# Side-chain swaps in a nanobody designed against a YCII-related protein

The target is a YCII-related domain-containing protein from Micrococcales.

Target sequence: MSDDGRPSNLTSPDERTTSPTTDRYDESEDDMPEDDLPETVWFALQHSRGPTVPAGTAVADDPGIAEHYAFLRRRLAAGQLVAAGPLADEPGAGLTVLAVDTLDEAERLATRDDQSVVAGVLTVRVRPWRVVLRGSAR

Starting nanobody, numbered sequentially: QVQLVESGGGLVQAGGSLRLSCAASGIEVSFVNMAWYRQDPGKQRALVARIMTSGSIYYDDSVKGRFTISRDNAKNTVHLQMNSLKPEDTAVYYCNAYSSSDRKAYWGQGTQVTVSS

Backbone model:
């Protein structure tokens, strides 16, 4: 099974065929052995304090933050959540990583399904993240 | 330019009612999320009620069953009907508009509500 963002210590040995002989005029795609990494793209959702949270009010104290946790639970139940949590160095900041198929789907989920974002309690920036290396840290 | 102007605050005895109004210009209330916040002296603003463009409504637990937020699209106005008022409802009330498409929030100047015992 390919690396669809399941949270596991999957160490599947992906074998790449090496071409034994090449013609000189060929544009050789198989000359890129170092960059034959899996085409896993996850989507990083970077959250920050939204503009409807008054200055001096903690985002965690706004009742709309409950909608953000509801959003995360839906992504977890759908098997789409790789990881999520607050960024410890900035109040109100958070990071969520989704395993979904397209940027459009990630954008839709992040901006239309997350009612904390719709309400302006959080803002979100959705970034495609090419997963070049995946460790097995606990 | 967007303006939100609150009205309808004042002094009322406990058990009474007030109707707050927020007249909007430069923005259409039907296309944005509208809300009422309150601020106590020395404290931060707190959400009282919010009506989303979808029609979904949130109320703080302390006001459920007593307060009603509504939108009048024809008059481009949002209201907060405040019934069974209590002294602890005393605060400055602010109208808020949030455009999720523009990711921009707008605030009114506030209107004082005072509930006497």

All structures and effects on binding described here are computed rather than measured, and reflect how a structure prediction model judges each interface.

1. A105Q, in CDR3, makes the modelled interaction much stronger. The original alanine rests against target P51, whereas glutamine hydrogen-bonds to the P51 backbone and packs against target T52. Its longer side chain ends in an amide, which probably suits the exposed backbone of this loop. Elsewhere, binder R50 gains a salt bridge to target D62, binder Y58 gains packing and a hydrogen bond with target E67, and binder R45 leaves target P54, so the benefit may not be purely local. This mutant becomes the best design so far.

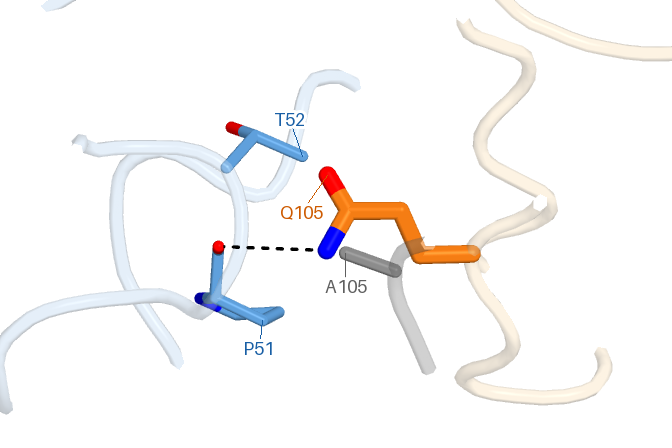
A105Q beside target P51 and T52, with the old side chain in gray, the new one in orange and target residues in blue. The close-ups each come from a single predicted structure, whose polar contacts are dashed; the discussion ignores those that don't recur across predictions.

2. With R103N, also in CDR3, the modelled interaction is about the same. Arginine only grazes target T123 and V124 in the best design so far, and asparagine makes similarly faint contact with target P51. Neither the length nor the charge of arginine seems to matter much here. The swap is not kept.

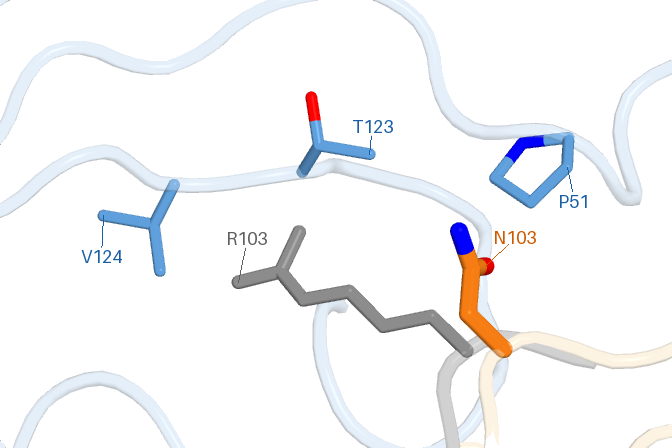
R103N with target P51, T123 and V124.

3. M52L, in CDR2, leaves the modelled interaction essentially unchanged. Methionine lies against V118 and A119, a nonpolar patch on a target helix, while leucine retains only the A119 contact. A hydrophobic side chain of similar size appears to be an adequate substitute, but it brings no gain and methionine stays.

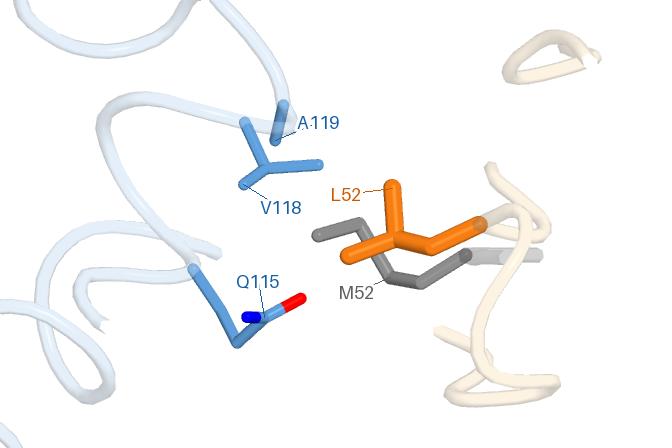
M52L near target Q115, V118 and A119.

4. The modelled interaction gets much weaker with M52A. The model can no longer place the nanobody with confidence, so there are no new contacts to compare. Since leucine is tolerated, the likely explanation is that alanine is too short to cover the patch at target V118 and A119. The swap is dropped.

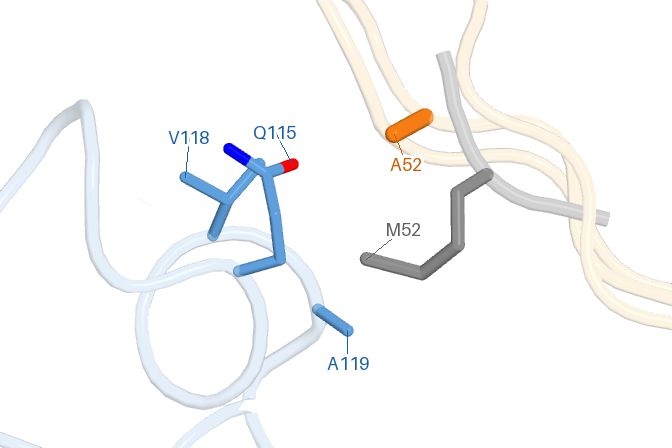
M52A near target Q115, V118 and A119.

5. N33D + M52L + S54R + S100I greatly weakens the modelled interaction and yields no reliable pose. In the best design so far, N33 of CDR1 hydrogen-bonds to the backbone of target V118, S100 of CDR3 packs against that same residue, and S54 of CDR2 has no lasting contact. Aspartate lacks the hydrogen-bond donor of asparagine, which is one possible cause. M52L is harmless alone, but the loss cannot be assigned to any one swap, and none is kept.

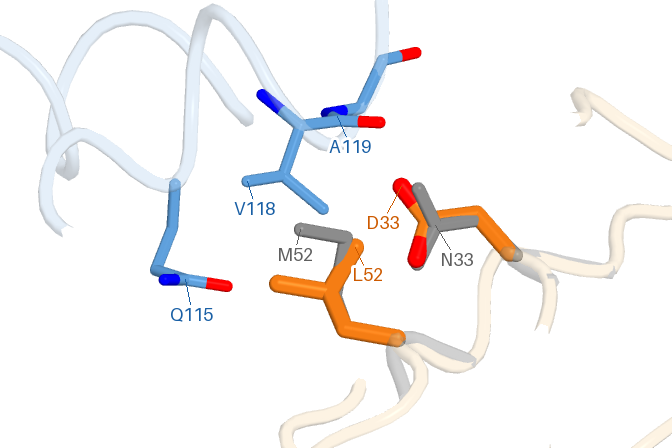
M52L and N33D laid onto the earlier design's pose, with target Q115, V118 and A119.

6. For M52D + T53M + Y98H + R103W, the modelled interaction is far weaker, and the binding position is uncertain. Binder Y98, in CDR3, normally spans target P51, T52, A119 and G120, and the smaller, more polar histidine may cover them poorly. Aspartate at binder position 52 would bring a charge to the nonpolar patch, while binder T53 and R103 have little contact to lose. These effects cannot be separated, and the mutant is set aside.

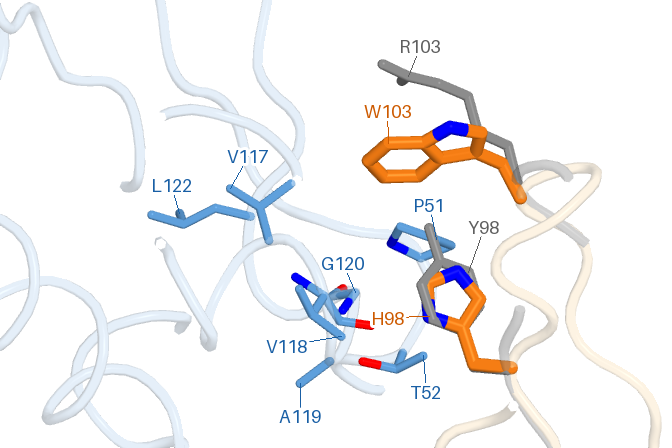
Y98H and R103W laid onto the earlier design's pose, with target P51, T52, V117 to G120 and L122.

7. R50W + M52N + S54L + Y98V makes the modelled interaction much weaker, with no dependable pose. Tryptophan cannot reproduce the salt bridge from binder R50 to target D62, asparagine is a polar replacement for the methionine on target V118 and A119, and valine lacks the broad ring of binder Y98. Leucine replaces a serine with no steady partner. Any of these changes could contribute, and none is carried forward.

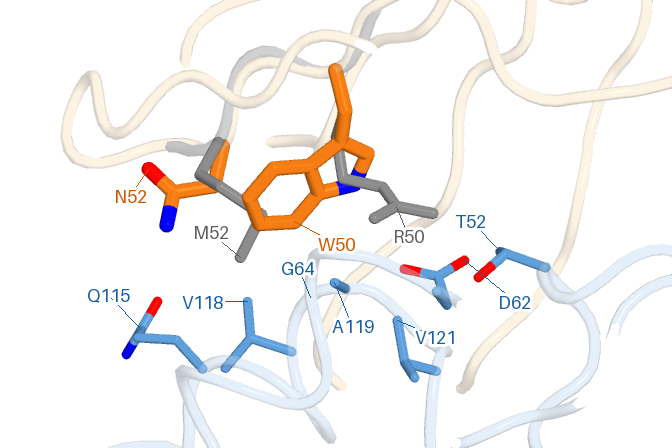
R50W and M52N laid onto the earlier design's pose, with target T52, D62, G64, Q115, V118, A119 and V121.

8. Y58M, in CDR2, greatly strengthens the modelled interaction. Tyrosine packs against target P63 and E67 and hydrogen-bonds to the latter. Methionine gives up E67 and settles against target P63 and G64. Glycine has no side chain, so a flexible nonpolar chain may fit this part of the helix more closely than a rigid ring, evidently outweighing the lost hydrogen bond. Y58M joins A105Q in the best design so far.

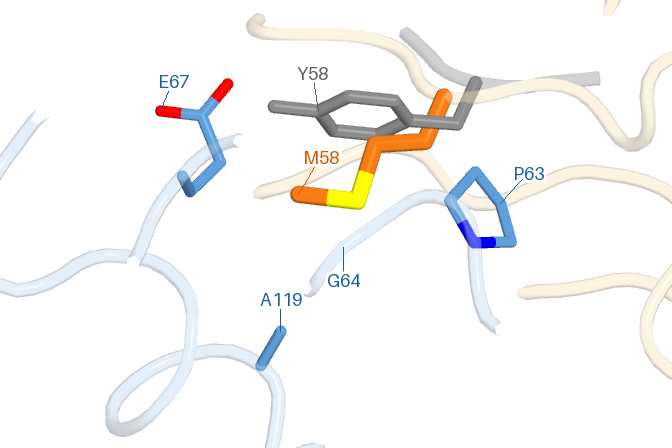
Y58M with target P63, G64, E67 and A119.

9. The modelled interaction gets weaker with S56L, in CDR2. Serine has no steady contact, and leucine only brushes target P63, G64 and E67 as the nanobody shifts position. Binder N33 loses its hydrogen bond to the target V118 backbone, and framework Y37 loses both its bond to the target T52 backbone and its packing against target P54. New contacts, from binder N33, L47 and R50 to target A119, P54 and T52 respectively, apparently fail to compensate. The swap is not adopted at this step.

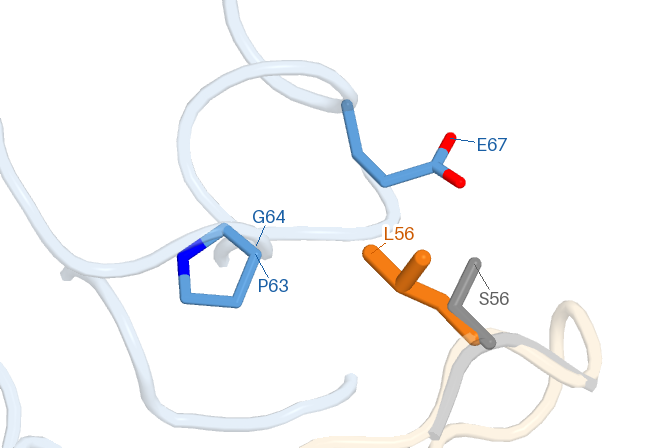
S56L with target P63, G64 and E67, the old binder laid onto the new pose.

10. N33Y leaves the modelled interaction far weaker. Tyrosine packs against target T52 and A119, but the hydrogen bond to the target V118 backbone is gone. Framework Y37 also loses target T52 and P54, and framework L47 loses target P63, although binder T53 gains a hydrogen bond to target Q115. The ring is probably too bulky for a site that suits a small amide, so asparagine is retained.

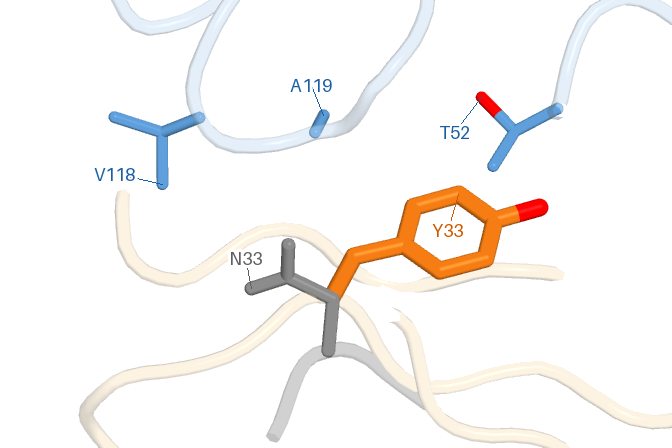
N33Y among target T52, V118 and A119.

11. Under R50L, in CDR2, the modelled interaction weakens sharply and no pose can be trusted. Arginine forms the salt bridge with target D62 and packs against target A119. Leucine is shorter and uncharged, and this single swap suggests that the reach and charge of arginine help hold the nanobody in place. R50 stays.

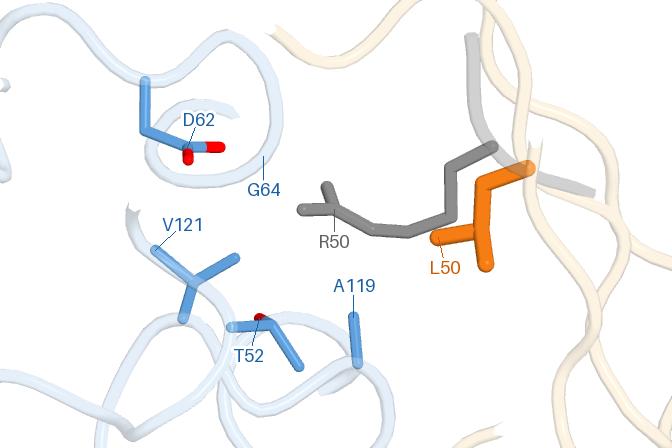
R50L with target T52, D62, G64, A119 and V121.

12. S54N + S56L + S100L + K104T makes the modelled interaction stronger. Binder N54 hydrogen-bonds to target Q115, which serine only skims, and the previously idle binder position 56 now packs against target E67 and Q115. Binder L100 extends the serine's contact with target V118 to V117, a reasonable match of nonpolar side chains. Neither lysine nor threonine at binder position 104 has a steady contact, while binder R50 adds a hydrogen bond to target T52. No single swap can be credited, and because S56L alone is unfavorable, its effect may depend on its companions. All four enter the best design so far.

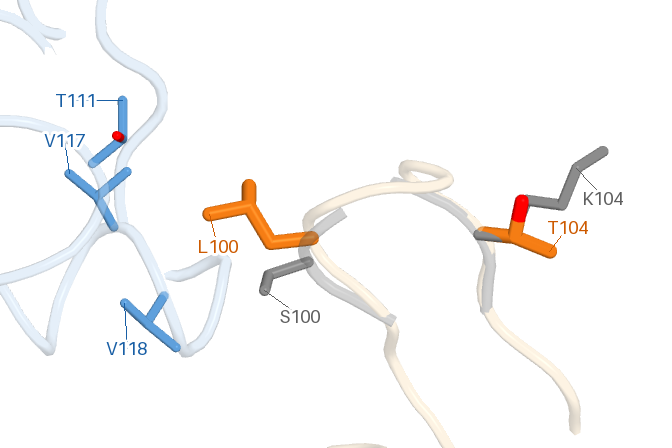
S100L and K104T with target T111, V117 and V118.

13. With N54Y, the modelled interaction is weaker. Tyrosine still hydrogen-bonds to target Q115 and also packs against it, so the contacts do not explain the decline. Asparagine is kept.

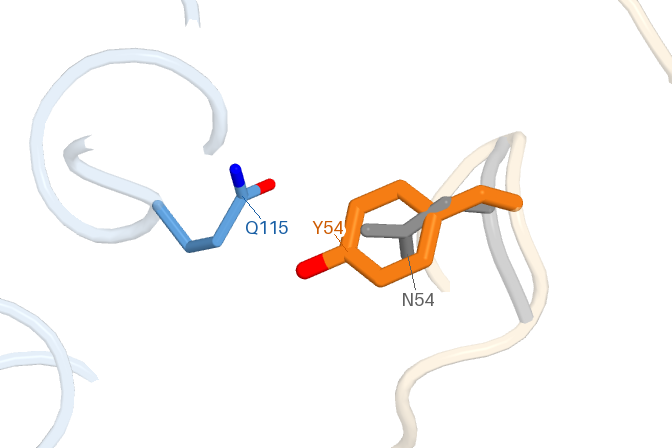
N54Y beside target Q115.

14. N33R makes the modelled interaction much weaker, and the model finds no convincing placement. Arginine can donate hydrogen bonds, but it is probably too long to reach the target V118 backbone as asparagine does without crowding the interface. This agrees with N33Y, and the swap is discarded.

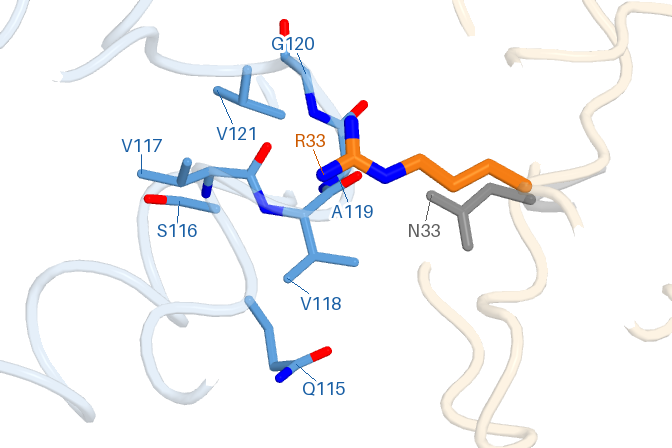
N33R laid onto the earlier design's pose, with target Q115 to V121.

15. The modelled interaction becomes far weaker with N54I, and the pose is unresolved. The isoleucine side chain cannot hydrogen-bond to target Q115, and its branched shape may also strain CDR2. Asparagine, serine and tyrosine all have a polar group and fare better, which suggests that polarity matters here. The swap is not kept.

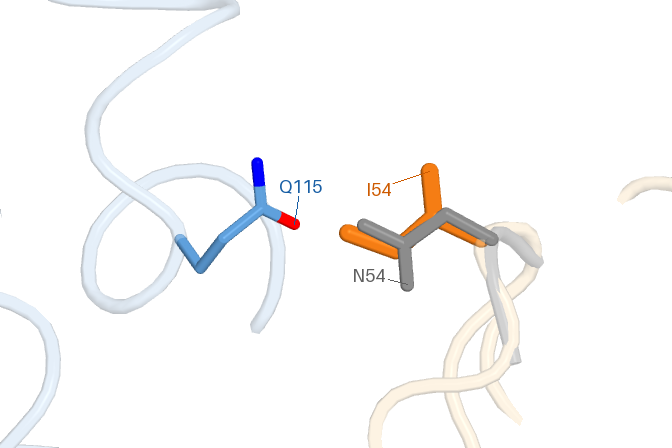
N54I laid onto the earlier design's pose, beside target Q115.

The best design overall is mutant 12, carrying S54N + S56L + Y58M + S100L + K104T + A105Q. Its interface is predicted with confidence, and its modelled interaction is much stronger than that of the starting nanobody.

Final sequence: QVQLVESGGGLVQAGGSLRLSCAASGIEVSFVNMAWYRQDPGKQRALVARIMTNGLIMYDDSVKGRFTISRDNAKNTVHLQMNSLKPEDTAVYYCNAYSLSDRTQYWGQGTQVTVSS

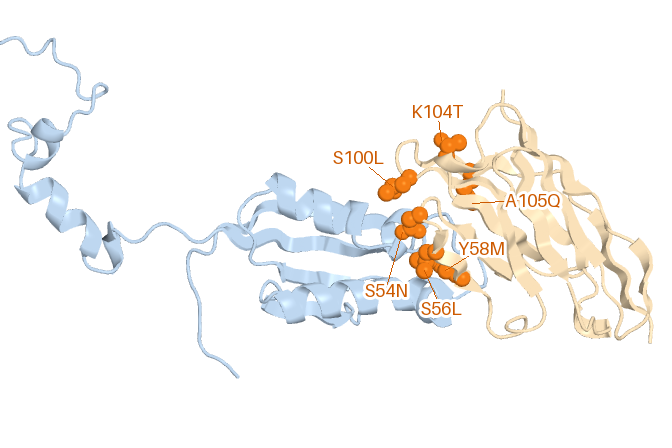
The final complex, with the target in pale blue, the binder in pale orange and side chains that differ from the start as orange spheres.

Against this target, the predictions favor nonpolar packing combined with well-placed polar contacts. The helical patch at target V117 to A119 suits methionine or leucine at binder position 52, with a small amide at binder position 33 to bond to the backbone. Target P63 and G64 favor methionine over tyrosine at binder position 58, and target D62 calls for arginine at binder position 50. Along the target loop from P51 to P54, glutamine is preferred to alanine at binder position 105, and binder Y37 and Y98 supply aromatic packing, though neither is tested alone. Asparagine at binder position 54 pairs with target Q115, while the leucines at binder positions 56 and 100 are supported only as part of a combination. The predictions argue against large side chains at binder position 33, alanine at 52, loss of the arginine at 50, tyrosine or isoleucine at 54, and leucine introduced alone at 56.